Target, large ribosomal subunit protein uL18 from Candidatus Gottesmanbacteria (possibly one domain of it): MIPKHILQKNKKKTILVKGNRGSLTRPRLSVFRSNRFIYAQLIDDDKGKTLVTVNSQKLTKDKLKSTKCQIAKIVGQLLAERAIKDKIKTVIFDRGKFKYHGQIKTLAEGARESGLKI

Starting binder, a 120-residue nanobody: DVQLVESGGGLVQAGGSLGLSCAASGTEVSTFSAGWYRQAPGKQREMVATSWRSGIITYADSAKGRFTISRDNAKNTVYLQMNSLKPEDTAVYYCNYLDIEGDGKFSIYWGQGTQVTVSS

The predicted pose of the binder on its target:
């Protein structure tokens, strides 16, 4: 019987290395959501370099108390603006373990609205 | 502290036009992104238009072709010209400014809102 943790480890390693590798011209848009915050990064996997980071935990002021989805949209918009300023127009969307709905979907929609091709 | 004052709201008939302005004080916001959001009764606040500091302008689908965002950095003011108004445009309109720093910290500054009412 082949140990399942070996098969799952190799499968996950292959997907992460080959399927979602970002480059300088088409970086990986990596998203992560905790119970309180949403994070987005553009990553050049060839050089191991993070090109852009936007983190909702770093929101310092918002007197209207925006909802988590409203903040996720703004995070996507800000990330896309930063990317386009640095001449990055196209990304590989990496939702990780999260489903494409709610805050994750709204973040991607915000990035598309600001001109980023996903 | 940054303060934003919207003006130009009011009552207008369907098909009419209205110009909103939002003056910022307390700091220079010429390098911030500036935008307009609206909240209709019983609905969530939604983006209408954003003038990004990069020069990119984004419109919601409901605003395209009818609304125009512009800004005057010398006056710390952002504008929203609204044409061909419909009753569905009735909402409280909020301006905002977005500041994002190189380390990813960001702030959202909101005005107090101005009522726009479009009658049929």
């Amino acid at each position: 019987m082949i140990p399942k943790h070996i098969l799952q480890k190799n499968k996950k390693k292959t997907i992460l290395v080959k399927g979602n590798r970002g480059s300088l011209t088409r970086p990986r848009l990596s998203v992560f959501r905790s119970n309180r915050f949403i994070y987005a990064q553009l990553i050049d996997d060839d050089k191991g370099k993070t090109l852009v980071t936007v983190n909702s935990q770093k929101l310092t002021k918002d007197k209207l108390k925006s909802t988590k989805c409203q903040i996720a949209k703004i995070v996507g918009q800000l990330l896309a603006e930063r990317a386009i300023k640095d001449k990055i127009k196209t990304v590989i969307f990496d939702r990780g373990k999260f489903k494409y709905h709610g805050q994750i979907k709204t973040l991607a929609e915000g990035a598309r609205e600001s001109g980023l091709k996903i | 502290d940054v303060q934003l004052v919207e003006s130009g709201g009011g009552l207008v008939q369907a098909g009419g036009s209205l110009g909103l302005s939002c003056a910022a004080s307390g700091t220079e916001v010429s390098t911030f992104s500036a935008g307009w959001y609206r909240q209709a009764p019983g609905k969530q606040r939604e983006m209408v238009a954003t003038s990004w500091r990069s020069g990119i302008i984004t419109y919601a689908d409901s605003a395209k072709g009818r609304f125009t965002i512009s800004r005057d950095n010398a006056k710390n003011t952002v504008y929203l010209q609204m044409n061909s108004l419909k009753p569905e445009d009735t909402a409280v309109y909020y301006c905002n400014y977005l500041d994002i720093e190189g380390d990813g910290k960001f702030s959202i500054y909101w005005g107090q809102g101005t009522q726009v009412t479009v009658s049929s």

The site on the target combines a strand (Val52 to Asn55), a lysine-rich loop (Ser56 to Ser66) and a helix bearing Ile74, Leu78, Glu81 and Arg82. The nanobody's CDR3 runs along the loop and reaches the helix, CDR2 sits near target Glu81, and framework residues meet target Leu64. Numbering is sequential along each chain, without an antibody scheme. All structures and outcomes here are computed predictions, untested by experiment. Each variant is compared with the baseline, the best design up to that point.

## Variant 1: I56V, I100Q, K105D

The model estimates that I56V, I100Q and K105D together boost binding. In CDR3, Gln100 keeps contact with target Leu78 but gives up the isoleucine's contacts with Val54 and Arg82. Asp105 lies against target Lys58, as the lysine did, so relief of charge repulsion may help. Val56 in CDR2 loses only marginal contacts, while binder Gly104 gains a backbone hydrogen bond with target Asn55. No single substitution can be credited, and all three enter the baseline.

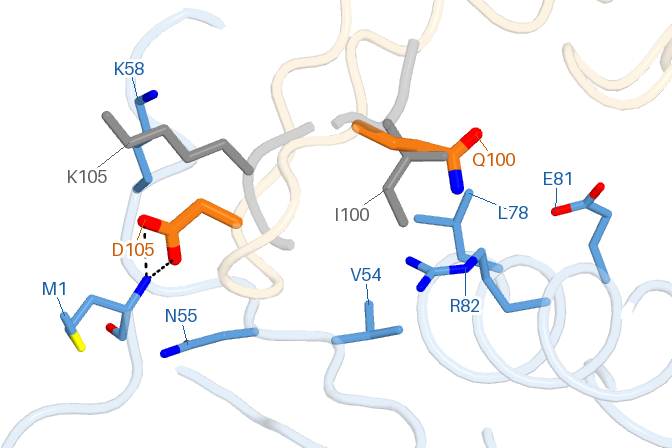
I100Q and K105D near target Val54, Lys58, Leu78 and Arg82, with old side chains gray, new ones orange and target residues blue. Dashes in these pictures mark polar contacts in a single prediction; only those that persist from model to model count as bonds in the text.

## Variant 2: T58V, Y109A

With T58V and Y109A in place, predicted binding is much weaker. Binder position 58 only grazes target Glu113 and Ser114 with either side chain. Ala109 in CDR3 loses the tyrosine's contact with target Lys61, which is the likelier cause, though the pair cannot be separated. Neither is kept.

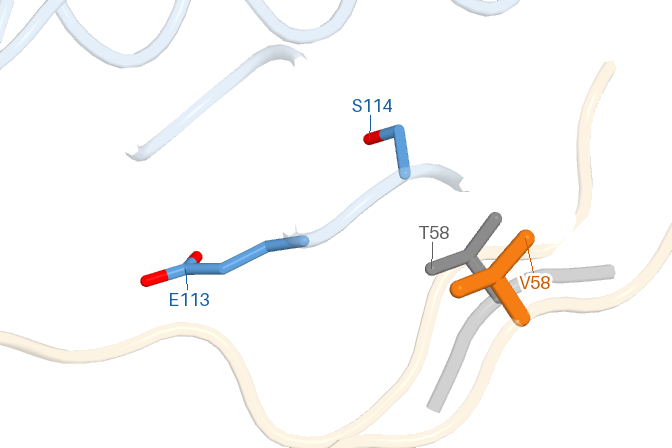
T58V beside target Glu113 and Ser114.

## Variant 3: T58S, F106L

The T58S, F106L variant's modeled grip is looser than the baseline's. Binder Ser58 stays marginal. Phe106 in CDR3 fills a largely hydrophobic pocket between the target's strand, loop and helix. Leucine still reaches Leu59, Ile74 and Leu78 there, but loses Val54, Asn55, Ser56 and Val75, suggesting that it underfills the space. The baseline stands.

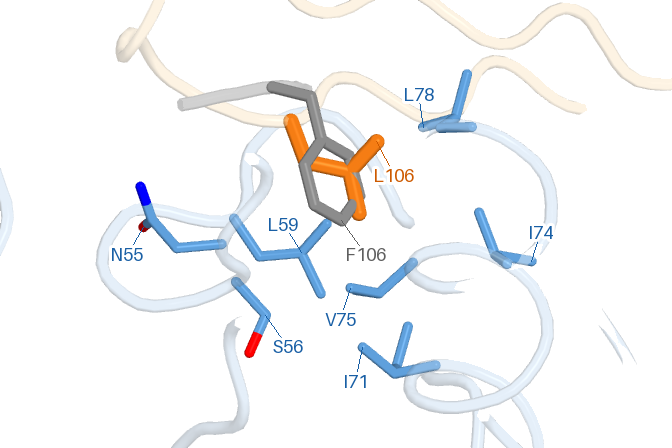
F106L among target Leu59, Ile74, Val75 and Leu78.

## Variant 4: R53K, E101P, D103E

Modeling suggests that the binder loses affinity upon R53K, E101P and D103E. Lys53 just brushes target Glu81, position 101 has no steady contact either way, and position 103 trades a faint contact with target Thr53 for one with Lys58. Binder Asp105 even gains a salt bridge, so the contacts explain little. Proline may constrain CDR3 unfavorably. All three are dropped.

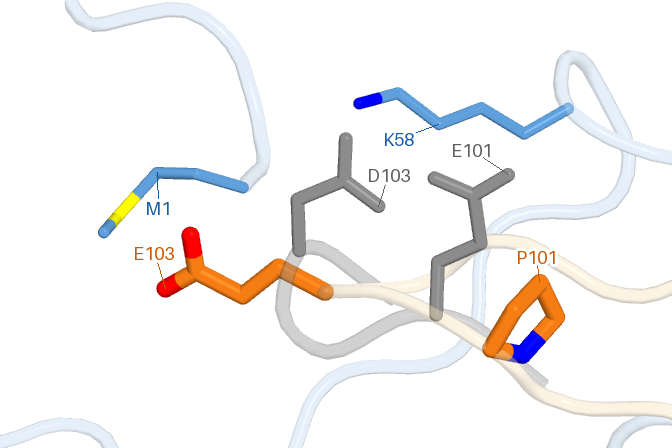
D103E and E101P with target Met1 and Lys58.

## Variant 5: S54F, S107D

S54F with S107D is a predicted gain for binding. In CDR2, Phe54 gives up serine's side-chain hydrogen bond to target Glu81, bonds to it through the backbone instead, and spreads across Glu81, Arg82 and Lys85. The aliphatic stems of such charged residues can make a good surface for a ring.

In CDR3, Ser107 hardly reaches target Leu59, whereas Asp107 lies along Leu59 to Lys61 and hydrogen-bonds to the Thr60 side chain and the Thr60 and Lys61 backbone. A carboxylate suits this basic loop, and binder Asp105 now also forms a salt bridge with target Lys58. Either substitution could be responsible, and both join the baseline.

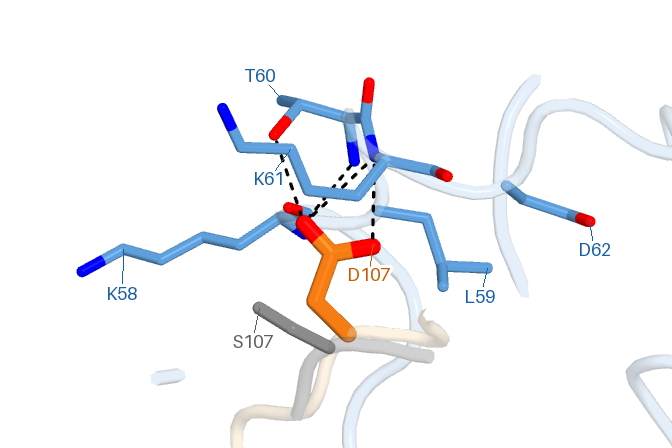
S107D against the target loop from Lys58 to Asp62.

## Variant 6: Q100W

The model estimates that Q100W boosts binding. Glutamine touches only target Leu78, while tryptophan spans Val52, Val54, Leu78 and Arg82, bridging strand and helix. Further along CDR3, Gly102 gains a hydrogen bond to target Arg82, and Asp103 and Gly104 gain bonds to the target Thr53 backbone. The indole probably covers hydrophobic surface and steadies the loop at once. This lone substitution earns the credit and is carried forward.

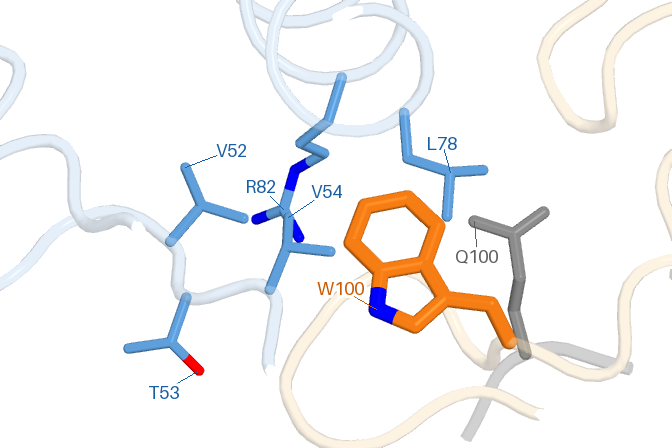
Q100W beside target Val52, Thr53, Val54, Leu78 and Arg82.

## Variant 7: I108Y

With I108Y in place, computed binding is far weaker. Ile108 in CDR3 rests on target Leu59, but tyrosine contacts Lys63 instead and the whole pose shifts. Framework Asp1 loses its salt bridge to target Lys61, and framework Arg45 loses target Leu64 and Ser66. The ring seems too bulky for this spot, and isoleucine stays.

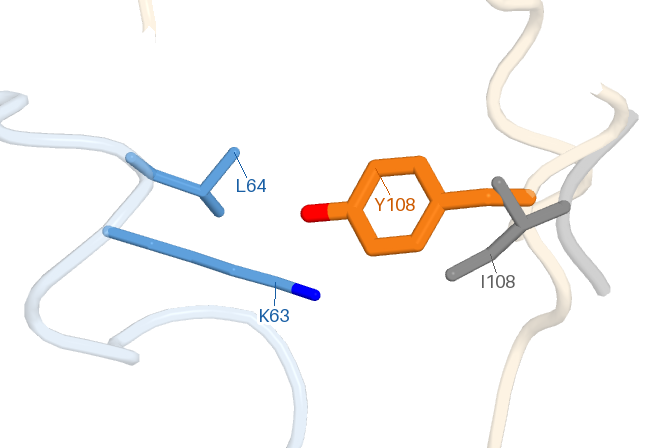
I108Y near target Lys63 and Leu64, with the old binder laid onto the new pose.

## Variant 8: D107E, Y109L

The D107E, Y109L variant's predicted grip is about as tight as before. Glu107 loses the bond to the target Thr60 side chain but keeps those to the loop backbone and adds one at Asp62. Leu109 still covers target Lys61, although binder Asp1 loses its salt bridge there. Both replacements appear to do much the same job as the originals, and the baseline is unchanged.

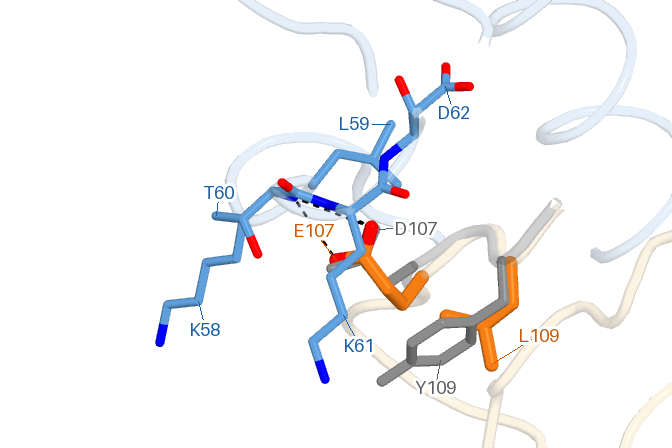
D107E and Y109L along target Lys58 to Asp62.

## Variant 9: V56F, L98D, D107N

Modeling suggests a large loss of affinity upon V56F, L98D and D107N. No reliable pose emerges, so only the old contacts can guide us. Binder Leu98 sits on target Ile74 and Leu78, where burying an aspartate would be costly. Asn107 also removes a charge beside the basic loop, and Phe56 adds bulk by target Glu81. None is retained.

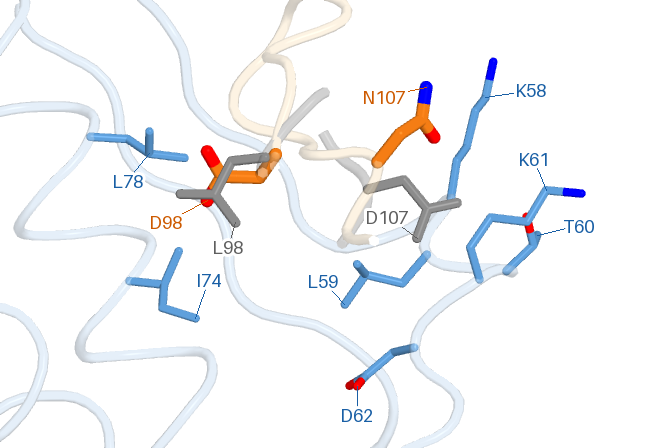
D107N and L98D laid onto the earlier design's pose, near target Lys58 to Asp62, Ile74 and Leu78.

## Variant 10: F54Y, L98P

F54Y with L98P is a large predicted loss for binding. Binder Tyr54 contacts target Glu81 and Ile84, losing Arg82, Lys85 and the backbone hydrogen bond. Pro98 keeps target Ile74 but loses Leu78. Proline may also distort the base of CDR3, since Trp100 and Gly102 lose contacts too. Both substitutions are set aside.

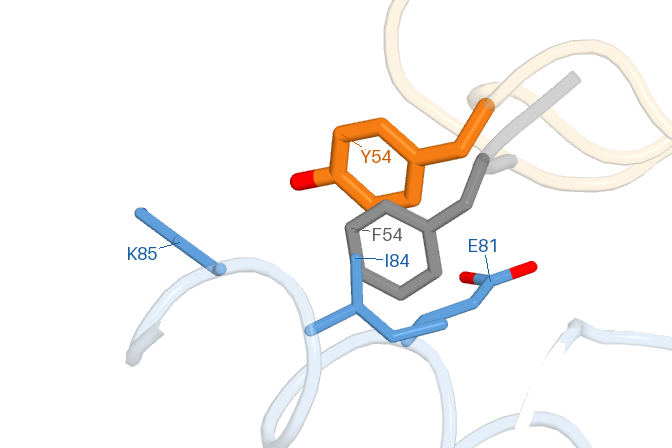
F54Y near target Glu81, Ile84 and Lys85, with the old binder laid onto the new pose.

## Variant 11: G55D, L98F, G104D

The model estimates that G55D, L98F and G104D sharply diminish binding. Binder Phe98 still contacts target Ile74 and Leu78, but Asp104 loses glycine's backbone pairing with target Thr53 and Asn55. In CDR2, Asp55 finds no steady partner, and neighboring Phe54 comes off target Glu81 and Arg82. Either glycine may permit a close fit that aspartate disrupts. The baseline holds.

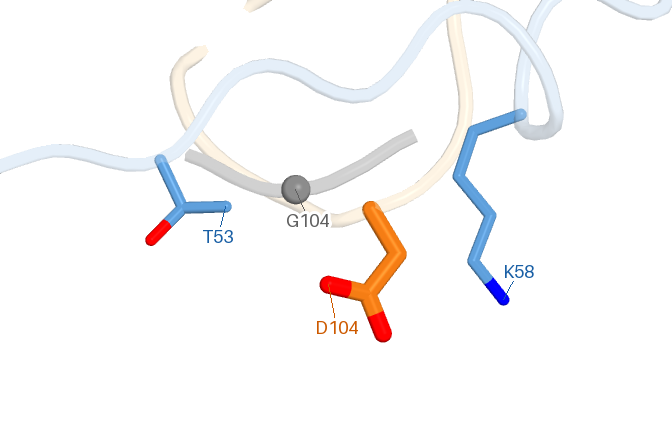
G104D with target Thr53 and Lys58.

## Variant 12: F54H, G104K

With F54H and G104K in place, expected binding is much weaker, and the model cannot place the binder with confidence. His54 offers a smaller, more polar ring to the target helix. Lys104 puts a long, positive side chain where glycine pairs with the target strand, close to Lys58. Either could be at fault, and neither is kept.

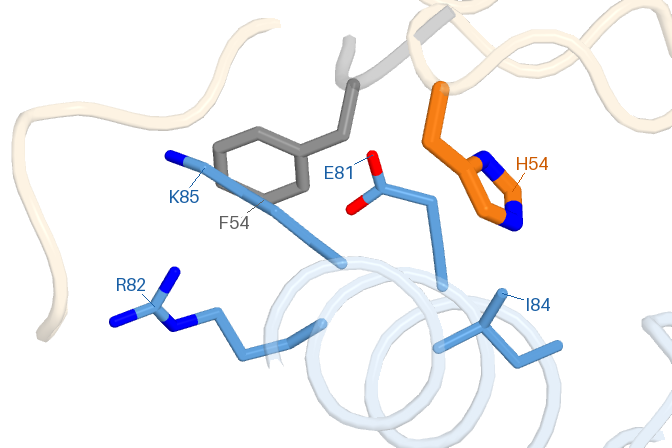
F54H with target Glu81, Arg82, Ile84 and Lys85.

## Variant 13: F106Y

The F106Y variant's modeled grip is far looser. Tyr106 makes new hydrogen bonds along the target loop but loses packing against Val54, Ile74 and Val75, among others. Binder Leu98 and Trp100 also lose hydrophobic contacts. One added hydroxyl is enough, presumably because the pocket cannot house it and CDR3 has to rearrange. Phenylalanine stays.

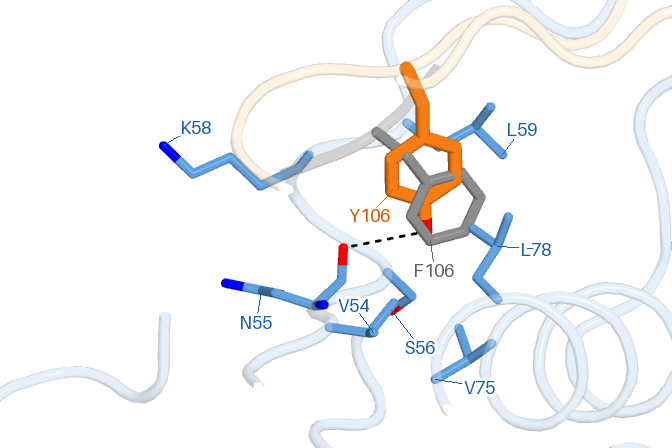
F106Y among target Val54, Asn55, Lys58, Leu59, Val75 and Leu78.

## Variant 14: D105T, D107S

Modeling suggests that the binder loses affinity upon D105T and D107S. Thr105 still touches target Lys58 but cannot form the salt bridge, and Ser107 loses the hydrogen bonds to target Thr60 and Lys61. This supports a role for acids along the basic loop, without showing which matters more. Both aspartates remain in the baseline.

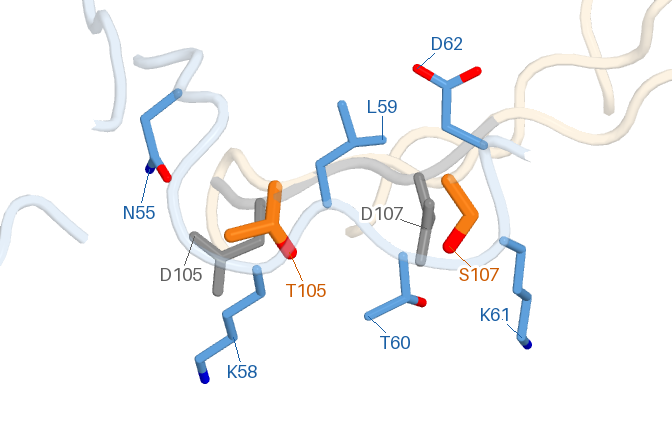
D107S and D105T beside target Asn55 and Lys58 to Asp62.

## Variant 15: W52Y, G104N

W52Y with G104N is a major predicted loss, with no dependable pose. Trp52 in CDR2 covers target Gln77, Leu78 and Glu81, and tyrosine offers less surface. Asn104 again replaces the glycine at the target strand, so the blame cannot be pinned on position 52. Both are discarded.

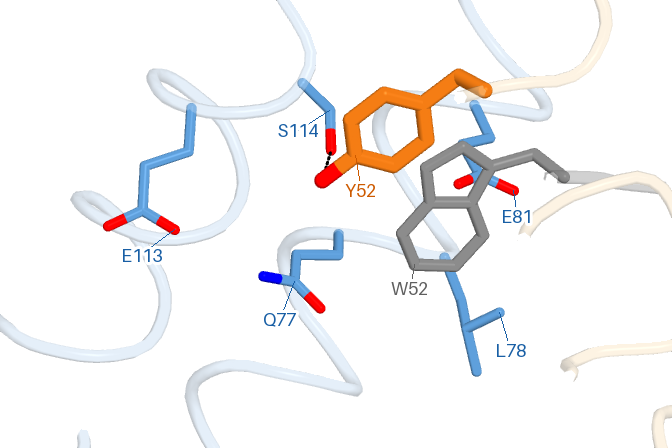
W52Y near target Gln77, Leu78 and Glu81.

## Variant 16: V56W, D105L

The model estimates that V56W and D105L diminish binding. Binder Trp56 contacts target Ile84 and Lys85 in place of valine's Glu81. Leu105 lies against target Asn55 and Lys58 but gives up the salt bridge. The extra hydrophobic contact may not repay the lost charge pair, and the baseline is retained.

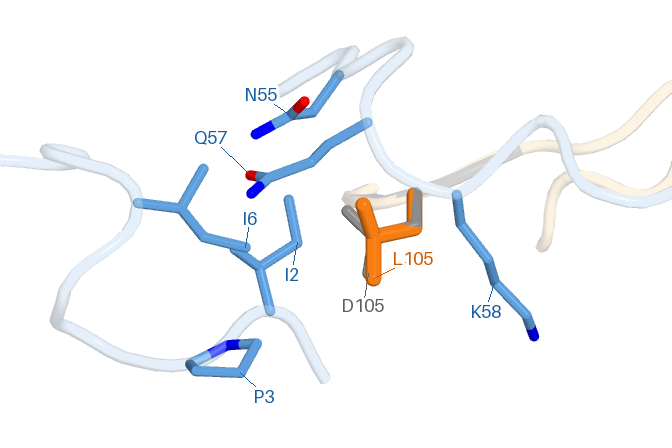
D105L near target Asn55, Gln57 and Lys58.

## Variant 17: G102S, G104S, Y109H

With G102S, G104S and Y109H in place, predicted binding is far weaker. Binder Ser102 loses the hydrogen bond to target Arg82. Ser104 keeps the backbone bond with target Asn55 but loses the one with Thr53, while His109 still touches target Lys61. Even small side chains may disturb this glycine-rich turn, though histidine could contribute. None is carried forward.

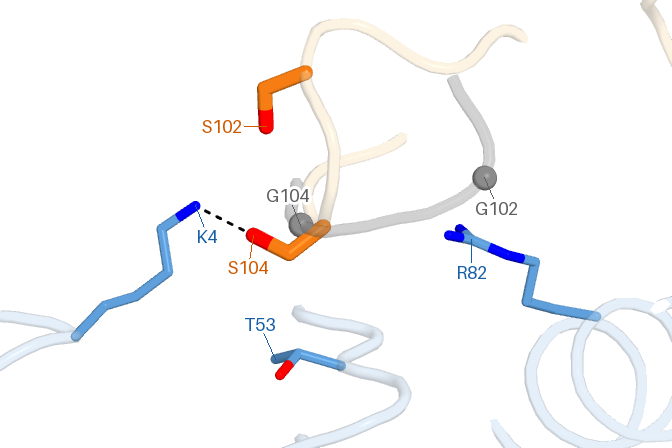
G104S and G102S with target Thr53 and Arg82.

## Variant 18: Y109W

The Y109W variant's computed grip is essentially unchanged. Tryptophan lies against target Lys61 just as tyrosine does, and the larger ring finds no additional partner. The baseline keeps Tyr109.

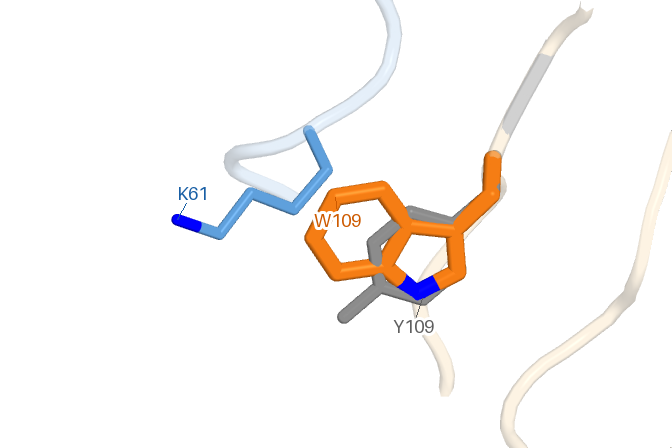
Y109W against target Lys61.

## The final design

The best design overall is variant 6: DVQLVESGGGLVQAGGSLGLSCAASGTEVSTFSAGWYRQAPGKQREMVATSWRFGVITYADSAKGRFTISRDNAKNTVYLQMNSLKPEDTAVYYCNYLDWEGDGDFDIYWGQGTQVTVSS

It differs from the start by S54F, I56V, I100W, K105D and S107D. Its predicted binding is far better, and its interface is modeled with confidence.

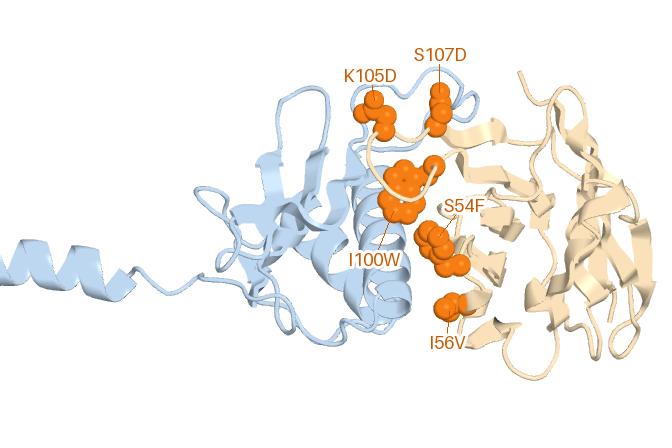
The final complex, with the target pale blue, the binder pale orange and side chains that differ from the start as orange spheres.

## What this target wants

The predictions favor a hydrophobic core in CDR3, and single substitutions give the clearest evidence for it. Binder Trp100 bridges target Val52, Val54 and Leu78, Phe106 fills the pocket by target Leu59, Ile74 and Val75, and Ile108 rests on Leu59. Tyrosine is best avoided at 106 and 108.

The remaining preferences come mostly from combined substitutions and are less certain. The target's basic loop favors acids on the binder, Asp105 opposite Lys58 and Asp or Glu at 107 beside Thr60 and Lys61. The target helix is well served by binder Trp52, Phe54 and Leu98. Binder position 109 tolerates tyrosine, tryptophan and apparently leucine over target Lys61, while alanine looks too small.

Finally, the predictions favor keeping binder Gly102 and Gly104, whose backbones meet target Arg82 and the strand. Every variant replacing Gly104 or Leu98 is predicted to bind far worse, although each carries other changes too. New hydrogen bonds do not appear to compensate for disturbing the hydrophobic core.